Nanobody mutants against an archaeal OB domain-containing protein

The target was an OB domain-containing protein from Archaea: MPEVKQRTNSPNENRTKSILAAMRDGPKTNDETAPRQKVSELVPGKVVQRLELVVLRRYPRRLVNSKSYTGPIAAACGKDETGIVGIVLWADDVTKVRSGDIIRIENGWCRRRDGQLVVSTGRCGTVTVLDR

The starting nanobody, numbered sequentially along its chain, was: QVQLQESGGGLVQPGGSLRLSCAASGFTVSDYRMSWVRQAPGEGREWVSDISQDGDEQFYADSVKGRFTIARDNVKNTLYLLMDSLKSDDTAVYYCARAKGSFLFLFGIYDHWGQGTQVTVSS

Predicted starting complex, target first:
Amino acid sequence: MPEVKQRTNSPNENRTKSILAAMRDGPKTNDETAPRQKVSELVPGKVVQRLELVVLRRYPRRLVNSKSYTGPIAAACGKDETGIVGIVLWADDVTKVRSGDIIRIENGWCRRRDGQLVVSTGRCGTVTVLDR
Amino acid sequence: QVQLQESGGGLVQPGGSLRLSCAASGFTVSDYRMSWVRQAPGEGREWVSDISQDGDEQFYADSVKGRFTIARDNVKNTLYLLMDSLKSDDTAVYYCARAKGSFLFLFGIYDHWGQGTQVTVSS
């Protein structure tokens, strides 16, 4: 099952080590000079640094009640010039994204579920609507 | 042979309650994500609720959240929909459906459907 969480700052007793690492280098997966990835290049299990998609359809939202997440979720499908991919939207992103939007996913995750290639923001990623 | 048989529908007054059942045969209900989907006269199908294989995730449509509860009994191999505070807008045929996989249900993809049970909310 996918790990379902709203994007949050989580307290952690290892926070001191994490702060020092962030202050020194920053994560290399967040390099905004990196080229745009394409759907055909996505590999399950790898970070999705920067992916831009046209949203073909946004499916109706569902309200989840689980031990790890309570809130809205929605599926969507999107494409670029190389292929079509599933999208999972969480929390505020569910209301932000509409069919026909051009979106950018940054620092997301890619996985294969039920034979389908799927991207989502995960805990640390973002979705931005670039054009409507 | 996979079969899903809904029951428990009927005529009820606004504010009333019903419990729908979906008896499953030919498969173990806890191996699959199971859903309730409804269809009002002259309308398309409206997803209502899902429950995950282990029962840890329950999904609800906005229109029923707080009033409906999905549940299941693994010993009886039966899915339930407990409906409280029923309104006229809840009038529909209610279908039980088996999801294909653990993810595709978010796209409305199911591989087996029951025949449905009618729920009518009228004074």

Every structure and every verdict on binding here was predicted from a modelled interface, not measured.

The first mutant, p.Met34Leu in the nanobody's CDR1, was expected to be a much stronger binder than the start. Neither methionine nor leucine kept up any contact with the target. The nanobody shifted, and its Asp62 and Phe105 stopped packing against target Leu63 and Arg62, respectively. The contacts did not explain the gain, though leucine may have changed how the loops were supported. This mutant became the best design so far.

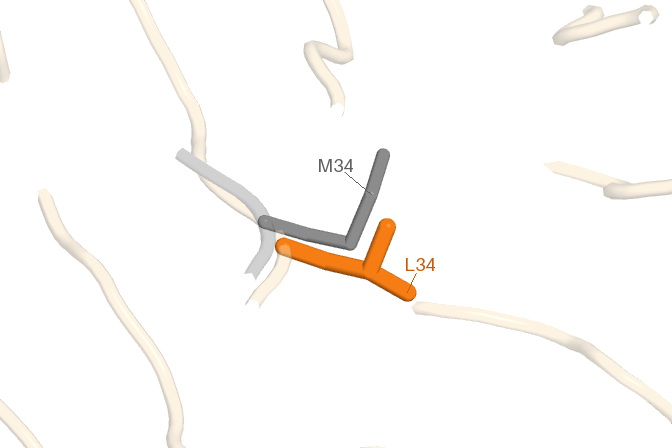
Close-up of p.Met34Leu, with the old side chain gray and the new one orange; target residues, blue in the close-ups, are too distant to appear here. Dashes in these pictures mark polar contacts in a single prediction; the discussion ignores those that don't recur across predictions.

The pair p.Asp56Pro in CDR2 and p.Leu106Gly in CDR3 was predicted to bind far worse than the best design so far. Binder Asp56 had only grazed target Asn65, Ser66 and Lys67, while Leu106 had rested on target Ala75. The mutant could not be placed reliably on the target. Proline restricts a backbone and glycine removes a side chain, so either could have been responsible, and neither was kept.

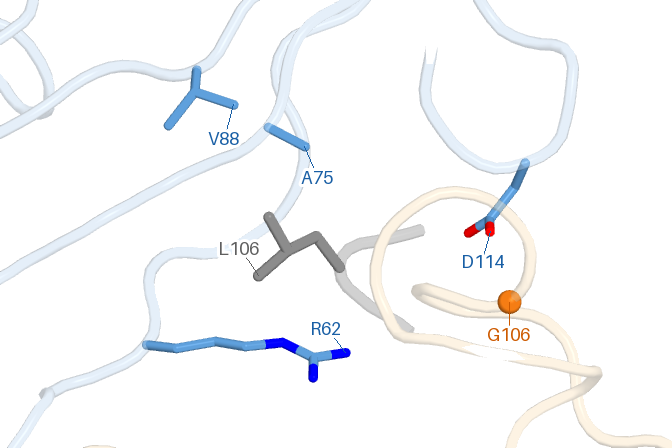
The p.Leu106Gly site with target Arg62, Ala75, Val88 and Asp114.

With p.Phe105Trp in CDR3, the nanobody was less likely to bind, by the model. Tryptophan preserved the backbone hydrogen bond to target Arg62 and added packing against it, but the binder moved and its Asp50 lost a salt bridge to that same arginine. Accommodating the larger ring may have cost more than the packing returned. Phe105 stayed.

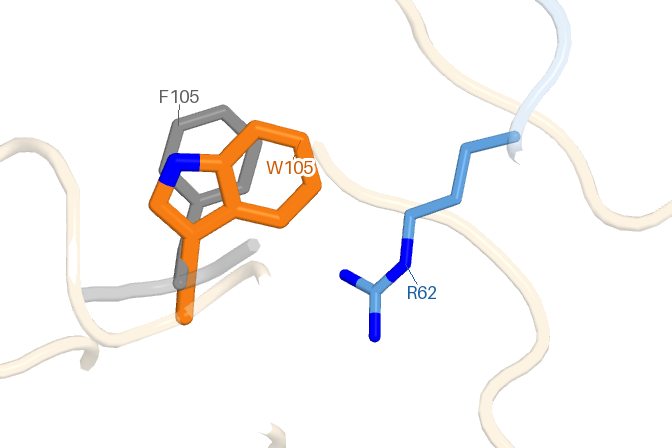
Close-up of p.Phe105Trp beside target Arg62.

The CDR3 mutation p.Leu104Tyr left predicted binding about the same. Like leucine, tyrosine packed against target Asp114 and made a backbone hydrogen bond to it. It also lay against target Gln6 and hydrogen-bonded to the backbones of target Lys5 and Asp114, while binder Ser102 gained a bond to Asp114. New hydrogen bonds often just replace bonds to water, which may be why these brought no clear benefit. Leu104 was retained.

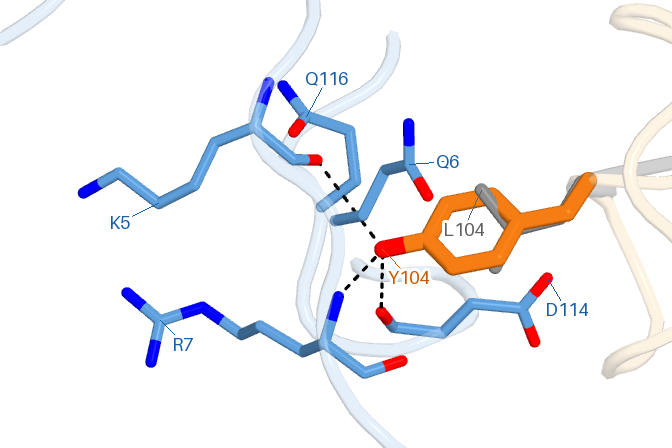
The p.Leu104Tyr site with target Lys5, Gln6, Arg7, Asp114 and Gln116.

Combining p.Leu104Phe and p.Leu106Ile gave a mutant expected to be a much weaker binder. In a shifted pose, binder residue 104 lost its backbone hydrogen bond and packing with target Asp114 and only brushed target Arg62. Residue 106 left target Ala75 for Gln116. Since an aromatic ring had been tolerated at 104, isoleucine's branching near the backbone was a plausible cause, but neither mutation was tested alone. Both leucines stayed.

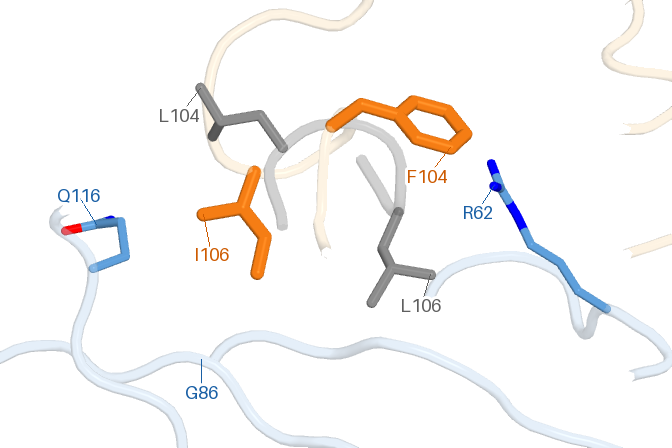
Close-up of p.Leu104Phe and p.Leu106Ile with target Arg62, Gly86 and Gln116.

The mutant carrying p.Asp56Leu and p.Ser102Asn was about as likely to bind, by the model, as the best design so far. Binder residue 56 remained at the fringe, just reaching target Asn65 and Ser66. In CDR3, Asn102 kept serine's backbone hydrogen bond to target Asp114, and Phe103 gained packing on that aspartate. A peripheral site and a main-chain contact could plausibly tolerate new side chains. Neither mutation was carried forward.

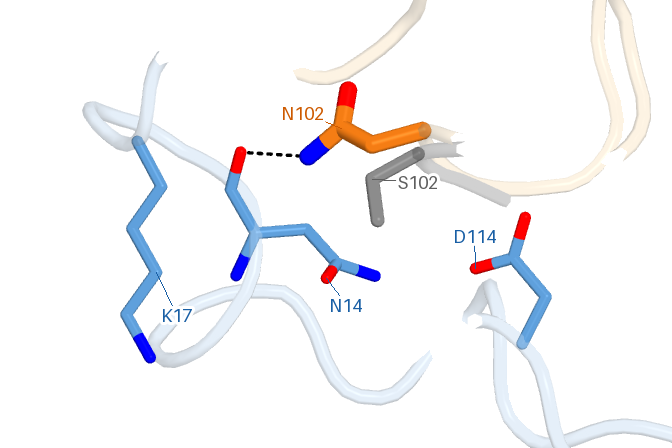
The p.Ser102Asn site with target Asn14, Lys17 and Asp114.

Together, p.Asp56Gln and p.Leu106Tyr were predicted to make the nanobody bind worse. Gln56 was as peripheral as the aspartate, but Tyr106 gave up leucine's packing on target Ala75 and scarcely reached target Gln116. As the binder moved, its Glu57 gained a salt bridge to target Arg113 and its Phe107 met target Arg62. However, binder Ser102 and Phe103 lost their backbone hydrogen bonds to target Asp114, and Phe103 left target Val88. The bulkier tyrosine may have displaced CDR3, although its effect was not isolated. The pair was dropped.

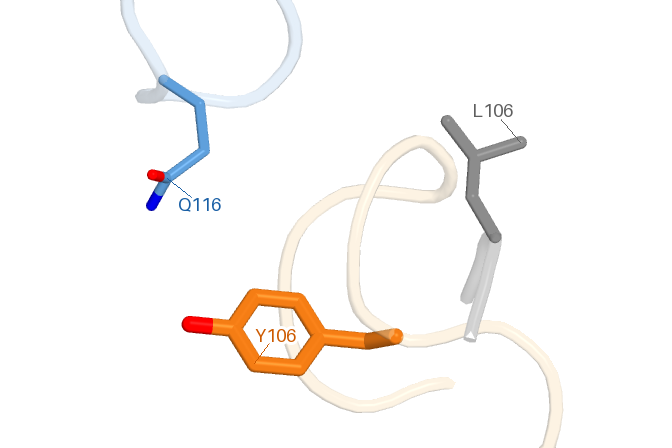
Close-up of p.Leu106Tyr near target Gln116.

The CDR3 mutant p.Phe103Gln was far less likely to bind, by the model. Phenylalanine had packed against target Val88 and Arg113 while its backbone bonded to target Asp114. With glutamine, no dependable pose emerged. A flexible polar side chain probably could not replace the ring against valine and the aliphatic part of arginine, and Phe103 was kept.

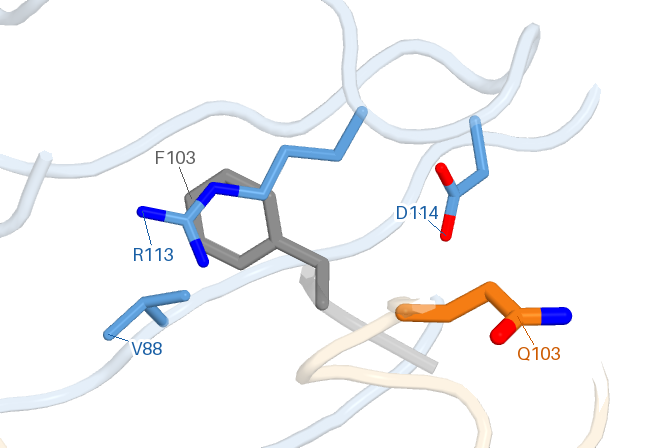
The p.Phe103Gln site with target Val88, Arg113 and Asp114.

In CDR2, p.Glu57Arg with p.Phe59Val was expected to give a weaker binder. Arg57 kept glutamate's contact with target Ser66 and added Val64. Val59 still touched target Arg62 and Val64 but, unlike phenylalanine, did not reach Ile73. The pose changed, bringing binder Phe105 onto target Ala75 while breaking the Asp50 salt bridge to target Arg62 and the backbone bonds from Phe103 and Leu104 to target Asp114. Either the charge reversal or the smaller side chain could have unsettled the interface, and both were discarded.

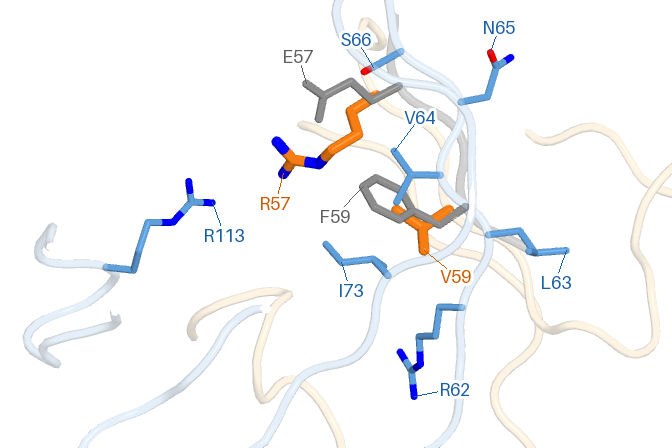
Close-up of p.Glu57Arg and p.Phe59Val with target residues including Arg62, Val64, Ser66 and Ile73.

The mutant p.Phe103Arg was predicted to bind worse. Where phenylalanine had engaged target Val88, Arg113 and Asp114, arginine made no lasting contact. Binder Leu106 gained a backbone hydrogen bond to target Arg62 in the altered pose, but Ser102 and Leu104 lost their hold on target Asp114. As with glutamine, the result suggested that this site preferred a hydrophobic ring, even with an aspartate nearby to attract a positive charge. Phe103 again stayed.

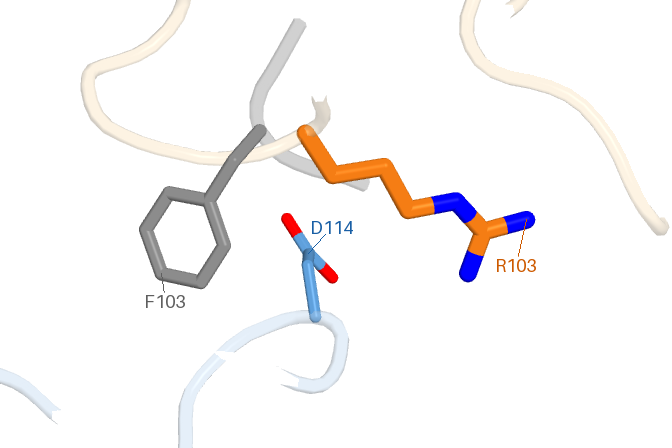
The p.Phe103Arg site with target Asp114.

Introducing p.Ser102Glu made the nanobody more likely to bind, by the model. The backbone hydrogen bond to target Asp114 persisted, and binder Phe103 gained packing on target Gly86. A negative charge may have suited the neighbourhood of target Arg113, but Glu102 showed no salt bridge, so the contacts explained the gain only in part. The best design so far now carried Leu34 and Glu102.

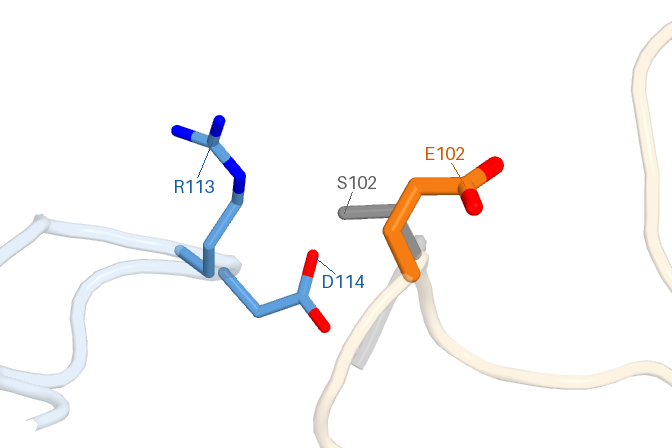
Close-up of p.Ser102Glu with target Arg113 and Asp114.

On that background, p.Glu102Lys with p.Leu106Tyr was expected to yield a far weaker binder. Glu102 had bonded through its backbone to target Asp114, and Leu106 had nestled against target Ile73 and Ala75. The mutant had no trustworthy placement on the target. Reversing a charge and crowding a hydrophobic contact could both have contributed, and neither mutation was adopted.

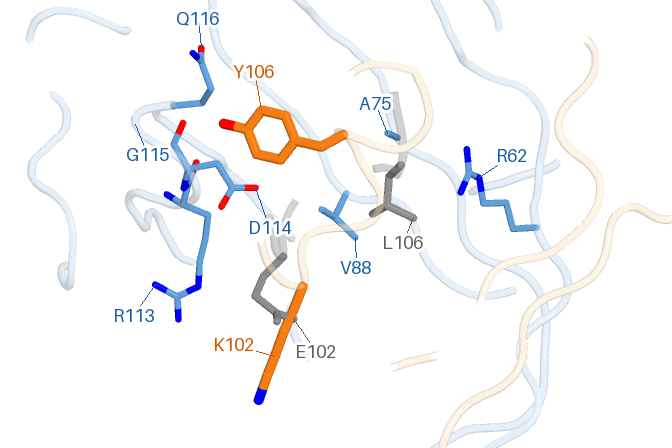
The p.Glu102Lys and p.Leu106Tyr sites with target residues including Arg62, Ala75, Arg113 and Asp114.

The CDR3 pair p.Ala99Pro and p.Phe107Ile was predicted to bind better than the best design so far. Binder residue 99 had no persistent target contact before or after. Phe107 had covered target Tyr59, Ala75 and Ala76, whereas Ile107 touched only Tyr59. Binder Phe103 gained target Ala75 and left Arg113, and binder Phe59 left target Arg62. Proline may have stiffened the loop, or isoleucine may have made room for Phe103, but their effects could not be separated. Both joined Leu34 and Glu102.

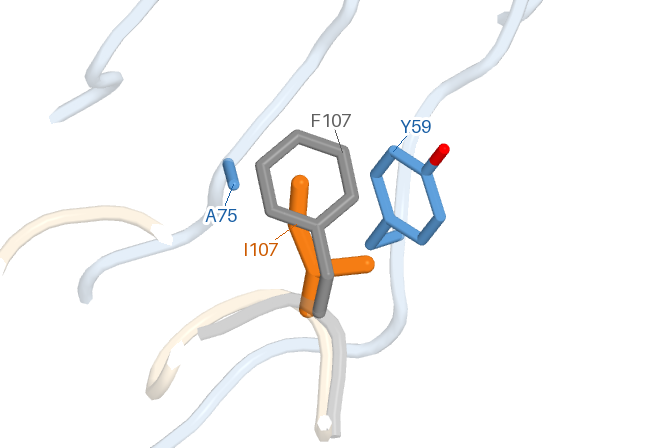
Close-up of p.Phe107Ile with target Tyr59 and Ala75.

Made alone, p.Leu106Gly left the nanobody much less likely to bind, by the model. Leucine's packing on target Ile73 and Ala75 vanished and the binder shifted. Its Glu102 and Phe103 lost their backbone bonds to target Asp114, and Phe103 came off target Val88. Binder Arg33 and Gln53 engaged Asp114 instead, with Arg33 close to the like charge of target Arg113. Leu106 thus appeared to anchor the surrounding loop, and it was retained.

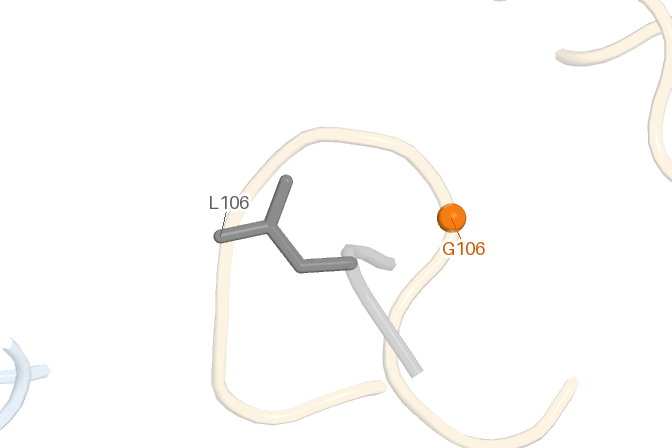
The p.Leu106Gly site, with no target residue near enough to be drawn.

The mutant with p.Gln58Ser in CDR2 and p.Glu102Lys was predicted to bind much worse. Ser58 kept the backbone-to-backbone hydrogen bond with target Asn65 but lost glutamine's side-chain bond to it. Lys102 kept the backbone bond to target Asp114, although the pose moved. A cost for positive charge at 102 would fit the other mutants there, but lysine was never tried alone, and the missing glutamine bond could also have mattered. Both mutations were set aside.

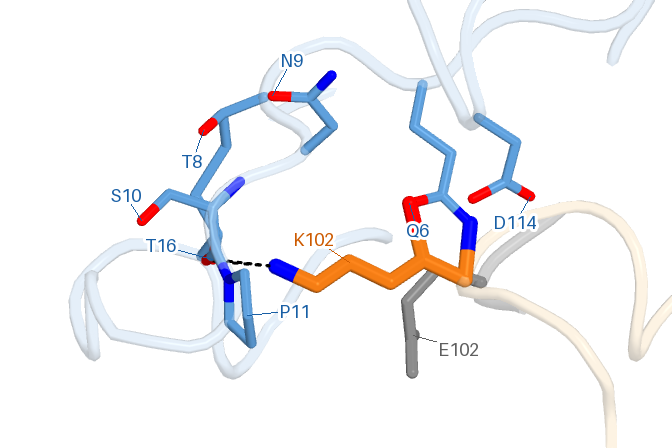
Close-up of p.Glu102Lys with target residues including Gln6, Thr8, Asn9 and Asp114.

With p.Ile107Trp, the nanobody was expected to be a weaker binder. Tryptophan kept the contact with target Tyr59, spread over Ala75, Gly86 and Val118, and hydrogen-bonded to the backbone of target Ala76. Meanwhile, binder Phe103 left target Ala75, Gly86 and Val88 for Ile19, Ala22 and Met23. The large ring seemed to have won its contacts by pushing Phe103 out of place. Ile107 stayed.

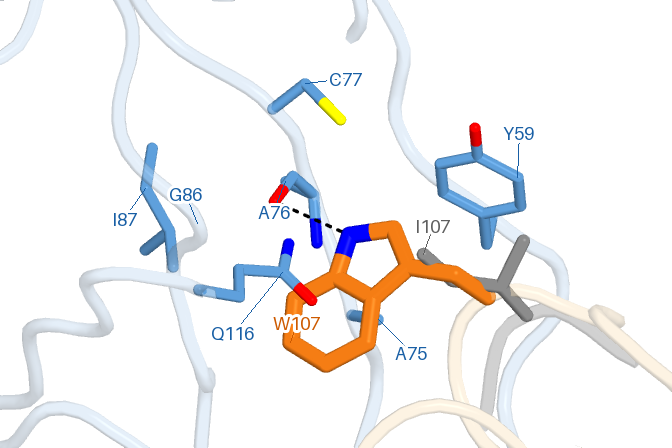
The p.Ile107Trp site with target residues including Tyr59, Ala75, Ala76 and Gly86.

The mutant p.Leu104Lys was far less likely to bind, by the model. Leucine had packed against target Asp114 and bonded to it through the backbone. Lysine could in principle have paired with that aspartate, yet no reliable pose was found. Given that tyrosine had been tolerated, the site probably favored uncharged bulk over a flexible, charged chain. Leu104 was kept.

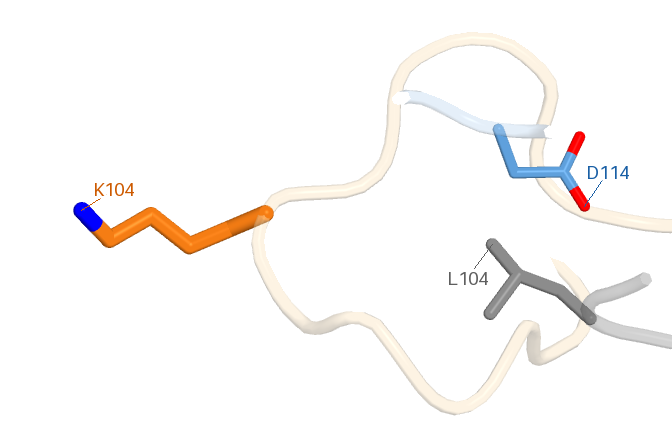
Close-up of p.Leu104Lys beside target Asp114.

The best design overall carried p.Met34Leu, p.Ala99Pro, p.Ser102Glu and p.Phe107Ile. It was predicted to bind far better than the start, and its interface was modelled with confidence.

Its sequence was: QVQLQESGGGLVQPGGSLRLSCAASGFTVSDYRLSWVRQAPGEGREWVSDISQDGDEQFYADSVKGRFTIARDNVKNTLYLLMDSLKSDDTAVYYCARPKGEFLFLIGIYDHWGQGTQVTVSS

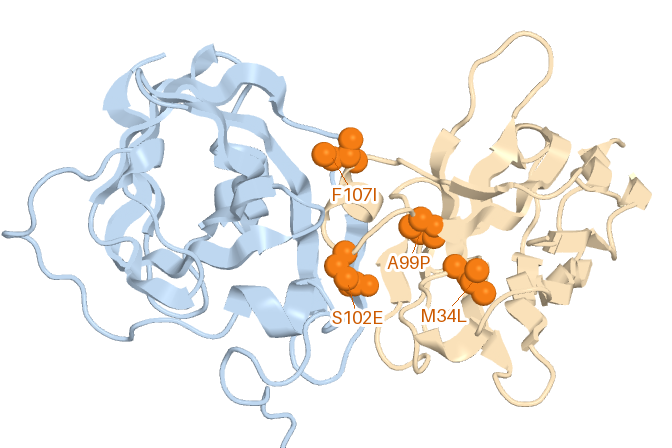
The whole final complex, with the target pale blue, the binder pale orange and the side chains that differ from the start as orange spheres.

Against this target, the predictions favored a CDR3 that offered backbone hydrogen bonds from residues 102 to 104 to target Asp114 and laid well-sized hydrophobic side chains on the target's strands. In the final model, binder Phe103 covered target Ala75, Gly86, Val88 and Val118, Leu106 sat on target Ile73 and Ala75, and Ile107 met target Tyr59. Binder Phe105 touched target Ile19 and bonded through its backbone to Arg62. Glutamate was preferred at binder position 102, and leucine or tyrosine served at 104. Away from the contacts, Leu34 was favored on its own, while Pro99 was supported only in combination with Ile107.

CDR2 and the adjoining framework supplied the rest of the modelled interface. Binder Gln58 and Tyr60 paired backbones with target Asn65 and Leu63, binder Glu57 hydrogen-bonded to target Ser18, and the ring of binder Phe59 covered target Leu20, Val64 and Ile73. Binder Trp47 lay against target Arg62, and binder Asp62 formed a salt bridge with target Arg61.

The predictions argued against glutamine or arginine at binder position 103, lysine at 104, glycine at 106 and tryptophan at 105 or 107. Arginine at 57, serine at 58, valine at 59, proline at 56, lysine at 102 and isoleucine or tyrosine at 106 were also suspect, though only on the evidence of paired mutations. Above all, the predictions favored keeping Phe103 and Leu106 seated and the loop backbone on target Asp114 over adding contacts with larger side chains.